# Fitting a minibinder to an Arm DNA-binding domain

How do you cover a greasy patch of protein without stranding the polar groups around it? Burying hydrocarbon pays off only if the shapes match, and a polar group taken out of water needs a new partner. That is our problem on an Arm DNA-binding domain-containing protein from Bacteroidota, where a helix and neighboring strands present aliphatic and aromatic side chains among polar ones.

Here is the target: MMKSNQTLAILFWHRKSRVNKNGYAPIICRITIDGLEDEFWTAKKVHIDEWDIEDKRAVKGKDFKTVDSALDTIRVNLDAYFLVLRTQY

And here is our 68-residue starting binder: MKKVKEIEFIYDPKTISSKELAKNPAKILINAMKALQNGYDVILSVTAVRKGKTTYIKATLDIFEKEQ

This is the structural model for those sequences.
Amino acid sequence: MMKSNQTLAILFWHRKSRVNKNGYAPIICRITIDGLEDEFWTAKKVHIDEWDIEDKRAVKGKDFKTVDSALDTIRVNLDAYFLVLRTQY
Amino acid sequence: MKKVKEIEFIYDPKTISSKELAKNPAKILINAMKALQNGYDVILSVTAVRKGKTTYIKATLDIFEKEQ
């Protein structure tokens, strides 16, 4: 009997298909566990000109540090809770 | 604290499929993140539960309304 070697991958991406009238679009968090993907809204929106596609973070806007801090918190929490779920017995 | 929701997953680690072992943790993680975003507190626990000769794993996400 072996415990799972599951891994968690986390990706933040900008859903530009949902841009609002003020040019803001939601930031989506995609998680992947063993090839199974699921997504949720981070509750953050950023202007389409203020998302760095390569670095996958907010830039330039007045609140970009607050947005990036929220994304970092999500990543830390996801990693921590995933470790609890992957507990060996 | 007042518990407002509970999400529970119980499985036999010897027989659970890889698909279920991936799907249920993803559901728990997403629900935990949504609860935190909406101002709730969460507690995630993983325990062993013995029934007869079989030991099951029980993962529980408890979601609580903050008192203030």

Every structure and binding outcome here is predicted from a computed model of the interface, with nothing measured.

The binder meets the target with its first helix and second strand. We compare each variant with the baseline, meaning the best design so far.

## p.Val42Leu

We begin on the binder's strand, where Val42 rests against target Tyr81. For this binder, p.Val42Leu is predicted to be roughly binding-neutral. Leucine touches the same ring, and binder Leu36 gains contact with target Asn77. There seems to be room for the extra carbon but little reward, so valine stays.

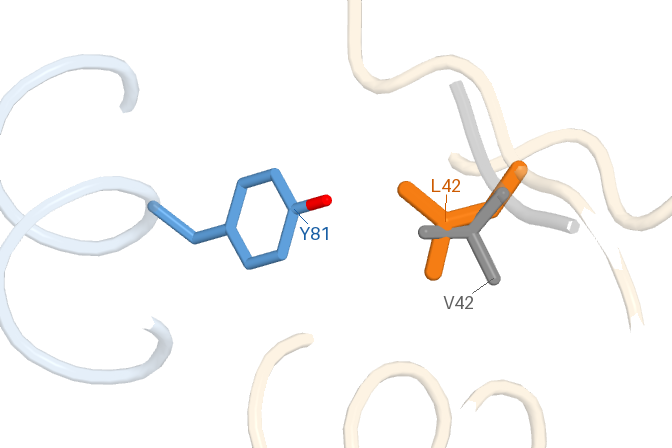
The p.Val42Leu mutation beside target Tyr81, with the old side chain gray, the new one orange and the target's residues blue. The close-ups each come from a single predicted structure, whose polar contacts are dashed; a bond that most other predictions lack is treated as absent in the text.

## p.Leu29Phe

On the binder's helix, Leu29 nestles among target Leu8, Ile31, Leu78, Tyr81, Phe82 and Leu85. Now, when it comes to p.Leu29Phe, predicted binding gets much worse. No reliable bound arrangement emerges. The pocket probably suits leucine's size and shape too closely to accept a ring.

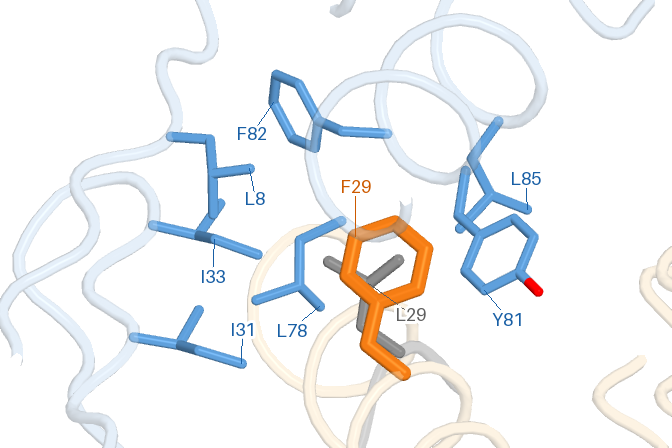
The p.Leu29Phe mutation among target residues including Leu8, Ile31, Leu78 and Phe82.

## p.Ile28Phe

Next door, binder Ile28 leans on target Leu85. The predicted effect of p.Ile28Phe is unfavorable for binding. The ring still reaches Leu85, but binder Ala22 loses target Ile33 while other contacts form. The added bulk may make the helix sit less comfortably.

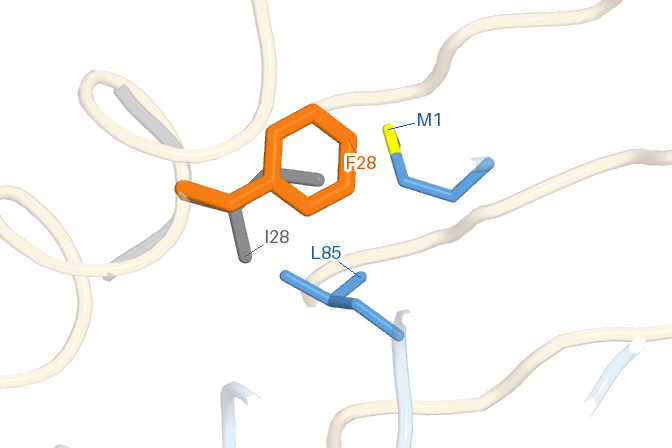
The p.Ile28Phe mutation with target Met1 and Leu85.

## p.Met33Phe

Met33, on the binder's helix, lies against target Phe40, Asn77, Leu78 and Tyr81. For this binder, p.Met33Phe is expected to hinder binding severely. The variant cannot be placed with confidence. Methionine can bend between neighbors in a way that a rigid ring presumably cannot.

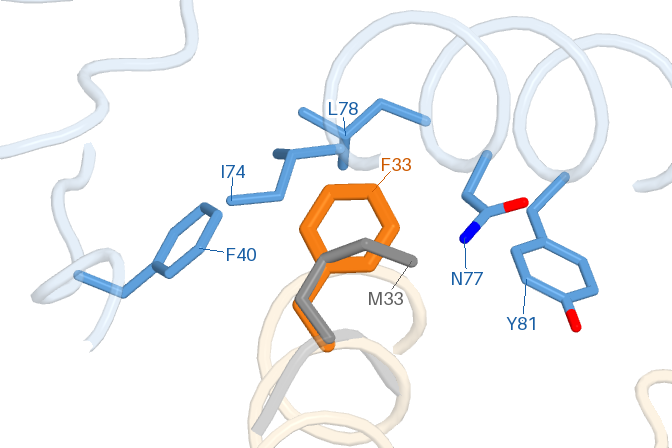
The p.Met33Phe variant laid onto the earlier pose, with target Phe40, Ile74, Asn77, Leu78 and Tyr81.

## p.Leu36Phe

Further along the helix, binder Leu36 only grazes target Asn77 and Tyr81. With p.Leu36Phe, modeled binding gets far worse, and there is no convincing complex to inspect. Light contact apparently need not mean spare room.

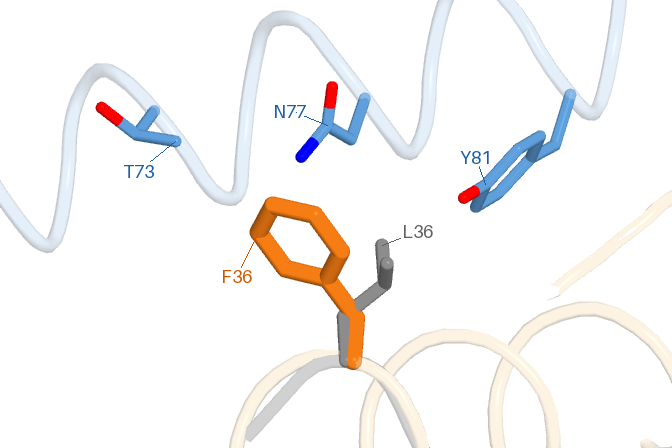
The p.Leu36Phe mutation with target Thr73, Asn77 and Tyr81.

## p.Leu44Tyr

Back on the strand, binder Leu44 covers target Tyr81, Val84 and Leu85. The computed effect of p.Leu44Tyr is strongly unfavorable. The binder sits differently, with the tyrosine against target Tyr89. A longer, hydroxyl-tipped side chain probably cannot fit where leucine does.

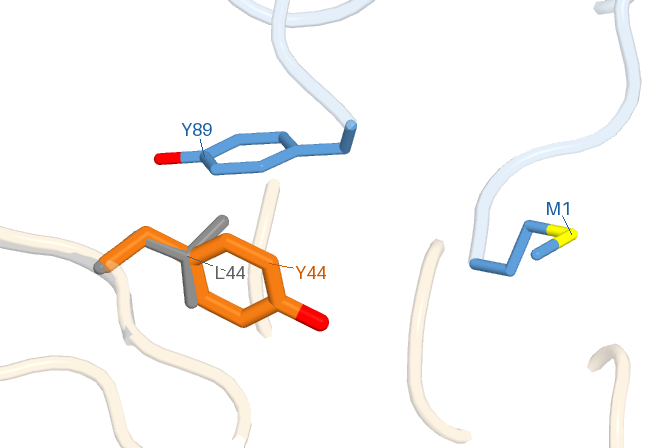
The p.Leu44Tyr mutation with target Met1 and Tyr89, the old binder laid onto the new pose.

## p.Leu29Arg

We return to binder Leu29, in its hydrophobic pocket between the target's helix and strands. Here p.Leu29Arg is predicted to hinder binding greatly. No dependable pose appears. Arginine is larger, as phenylalanine is, and likely adds the cost of burying a charge.

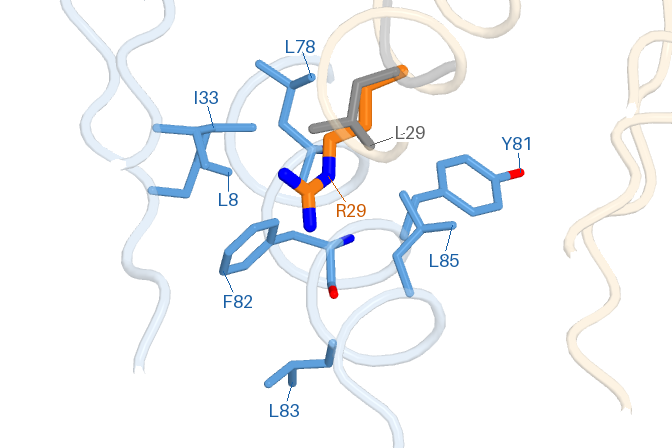
The p.Leu29Arg variant laid onto the earlier pose, with target residues including Leu8, Leu78, Tyr81 and Phe82.

## p.Ile28Ala

What about shortening binder Ile28, which rests on target Leu85? When it comes to p.Ile28Ala, predicted binding gets much worse. Alanine hardly reaches Leu85. Binder Leu21 loses its backbone hydrogen bond to target Gln6, and binder Val46 loses target Val84, although hydrogen bonds form to target Met1 and Lys3. Since phenylalanine also fares poorly, this position seems to prefer a medium size.

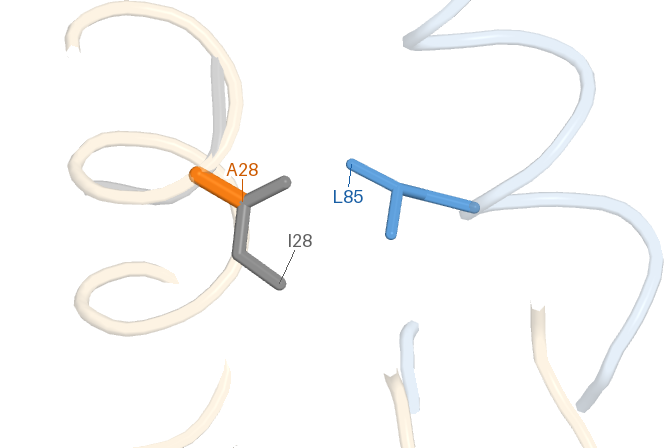
The p.Ile28Ala mutation beside target Leu85.

## p.Pro13Asp

Pro13 lies in a binder loop, without lasting target contact. The predicted effect of p.Pro13Asp is highly unfavorable, and the binder's placement becomes uncertain. Contacts don't explain this; perhaps proline's constrained backbone holds the loop in shape.

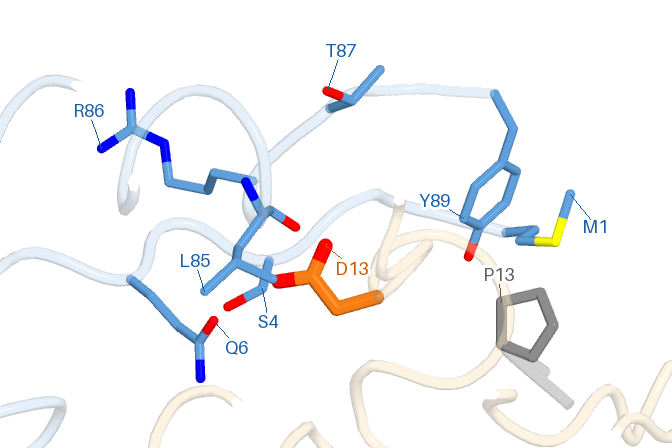
The p.Pro13Asp variant laid onto the earlier pose, with target residues including Met1, Gln6, Arg86 and Tyr89.

## p.Lys23Arg

Lys23, on the binder's helix, just brushes the target's Leu36. For this binder, p.Lys23Arg is predicted to help binding. Arginine keeps the positive charge and the same faint touch, so the contacts offer no explanation. We carry it forward as the new baseline.

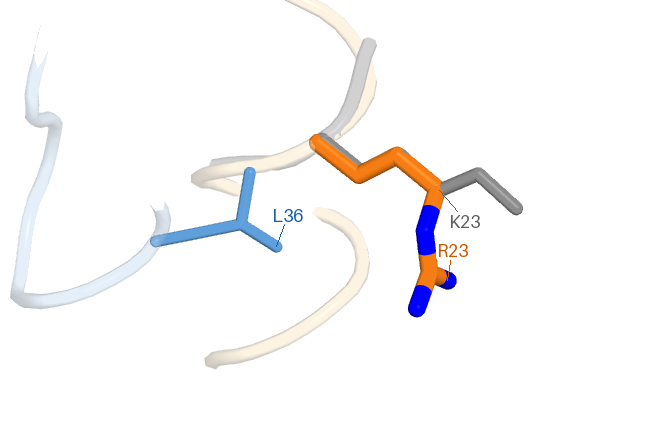
The p.Lys23Arg mutation beside target Leu36.

## p.Ala22Phe

The neighboring binder residue, Ala22, tucks against target Ile33 and Leu36. With p.Ala22Phe, modeled binding gets worse. The ring touches target Gln6, Asp34 and Leu36, the binder shifts, and hydrogen bonds to target Gln6 and Trp41 disappear. A methyl group likely permits a closer approach.

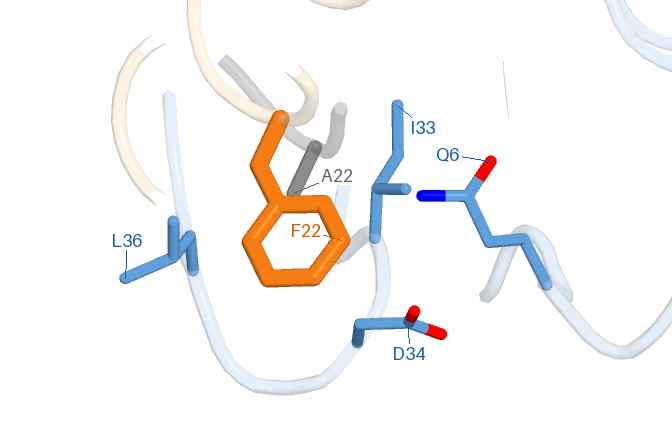
The p.Ala22Phe mutation with target Gln6, Ile33, Asp34 and Leu36.

## p.Arg23Gln

Our baseline's Arg23 only skims target Leu36. The computed effect of p.Arg23Gln is about neutral for binding. Glutamine settles more fully against that leucine, and the tie suggests that positive charge is not essential here. We keep arginine.

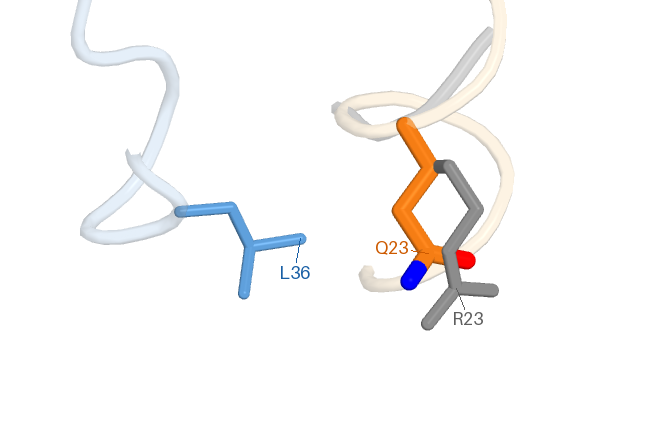
The p.Arg23Gln mutation beside target Leu36.

## p.Leu36Phe with Arg23 present

In this baseline, binder Leu36 still lies at the fringe of target Asn77 and Tyr81. Again, p.Leu36Phe is predicted to hinder binding severely. This time we see the ring against Asn77 and some new packing nearby, but binder Gln37 loses its hydrogen bond to the backbone of target Trp41. Bulk here may disturb that polar anchor.

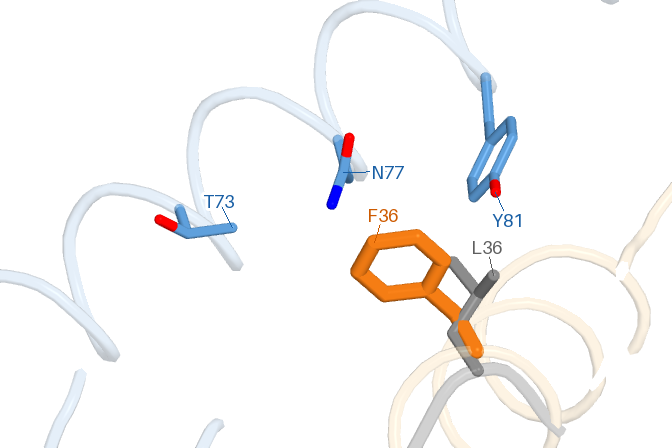
The p.Leu36Phe mutation near target Thr73, Asn77 and Tyr81.

## p.Ala26Pro

Within the binder's helix, Ala26 lightly touches target Ile31 and Ile33. Now, when it comes to p.Ala26Pro, predicted binding gets far worse. Proline presses on both isoleucines and other contacts appear, while binder Leu21 loses its hydrogen bond to target Gln6. Lacking a backbone amide hydrogen, a proline directly after binder Pro25 may strain the helix.

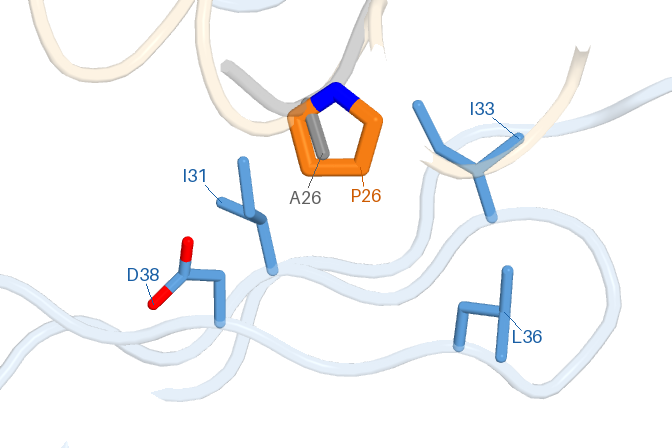
The p.Ala26Pro mutation with target Ile31, Ile33, Leu36 and Asp38.

## p.Pro13Tyr

In the current baseline, the binder's loop residue Pro13 rests on target Met1. The expected effect of p.Pro13Tyr is unfavorable for binding. Tyrosine finds no stable partner on the target. Two very different replacements have now fared worse, consistent with proline shaping the loop.

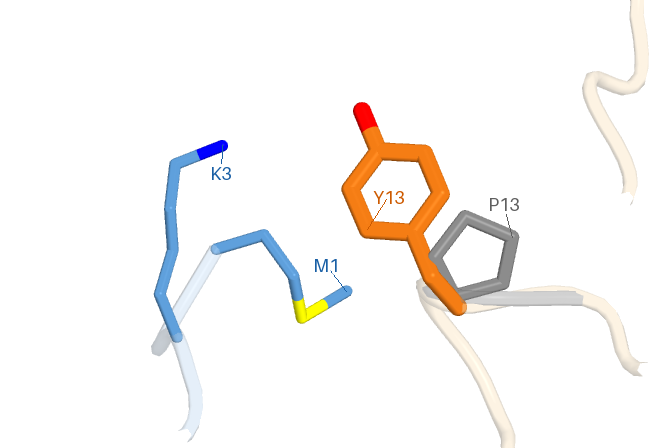
The p.Pro13Tyr mutation with target Met1 and Lys3.

## p.Val46Ile

On the strand, binder Val46 now meets target Val84, Leu85, Gln88 and Tyr89. For this binder, p.Val46Ile is predicted to hinder binding. The pose moves, and isoleucine lands on target Tyr81 instead. Even one added carbon appears to upset the fit.

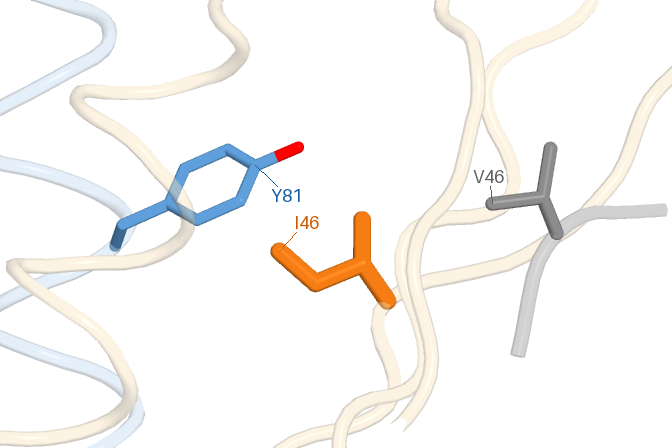
The p.Val46Ile mutation with target Tyr81, the old binder laid onto the new pose.

## p.Thr47Ser

The next binder residue, Thr47, scarcely reaches target Tyr89. With p.Thr47Ser, modeled binding stays about where it was. Serine makes no persistent contact, suggesting that threonine's methyl group contributes little. The baseline stands.

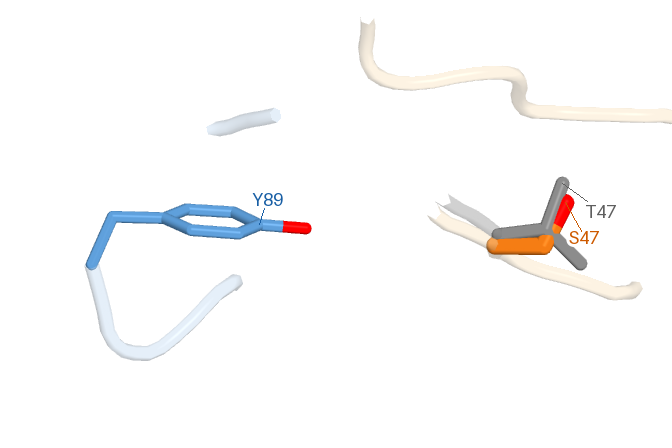
The p.Thr47Ser mutation beside target Tyr89.

## p.Pro25Gln

Pro25, in the binder's helix, makes glancing contact with target Ile33 and Leu85. The predicted effect of p.Pro25Gln is strongly favorable for binding. Glutamine lies against Leu85 and hydrogen-bonds to target Gln6, which gives up its bond to the backbone of binder Leu21. The gain may come from combining packing with a polar partner, from relieving the helix of a proline, or both. This mutation joins Arg23 in the baseline.

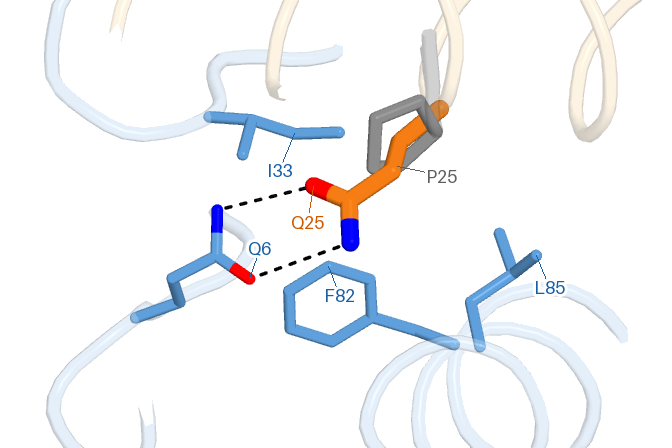
The p.Pro25Gln mutation with target Gln6, Ile33, Phe82 and Leu85.

## p.Leu21Val

Leu21, early in the binder's helix, now rests against target Lys3. For this binder, p.Leu21Val is predicted to be essentially binding-neutral. Valine only brushes target Gln6, and binder Val46 loses its packing against target Tyr89. This edge position seems tolerant of shortening, and leucine stays.

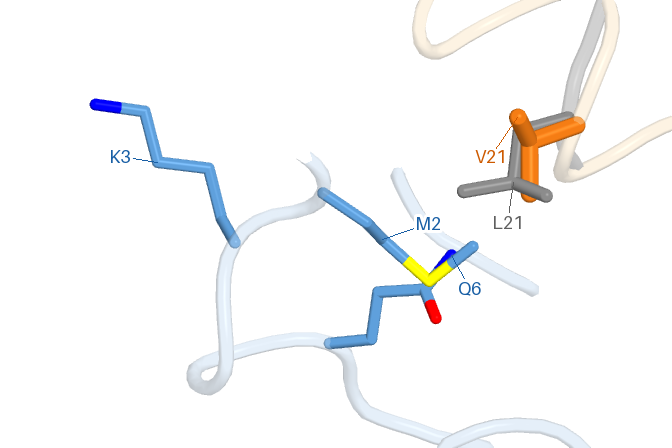
The p.Leu21Val mutation with target Met2, Lys3 and Gln6.

## What this target wants from a binder

The best design combines p.Lys23Arg and p.Pro25Gln. It is predicted to bind far better than the starting design, with a confidently modeled interface.

Here is its sequence: MKKVKEIEFIYDPKTISSKELARNQAKILINAMKALQNGYDVILSVTAVRKGKTTYIKATLDIFEKEQ

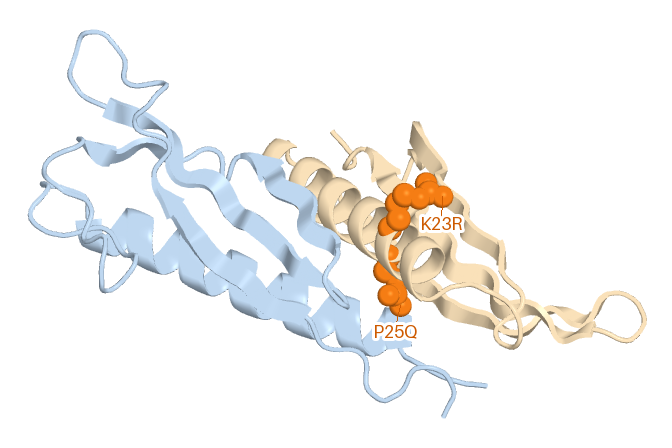
The whole final complex, with the target pale blue, the binder pale orange, and binder Arg23 and Gln25 as orange spheres.

So what do the predictions favor? First, a fitted, nonaromatic hydrophobic core. Binder Leu29 and flexible Met33 reach between the target's helix and strands, while binder Ile28, Leu44 and Val46 gather around target Leu85. A small side chain suits binder position 22. Binder Ile30 covers target Ile31, Asp38 and Phe40, though no variant tests it.

Second, they favor polar partners around that core. Binder Gln25, which pairs with target Gln6, brings the largest predicted gain. Binder Gln37, also never varied, hydrogen-bonds to the backbone of target Trp41 and Thr42. At binder position 23, arginine beats lysine and glutamine does about as well as arginine.

Finally, the predictions argue against aromatic rings at binder positions 22, 28, 29, 33, 36 and 44, and against arginine at 29, alanine at 28, isoleucine at 46 and proline at 26. They also favor keeping the binder's loop Pro13. On this surface, matching shape and supplying a well-placed polar partner appear to matter more than adding bulk.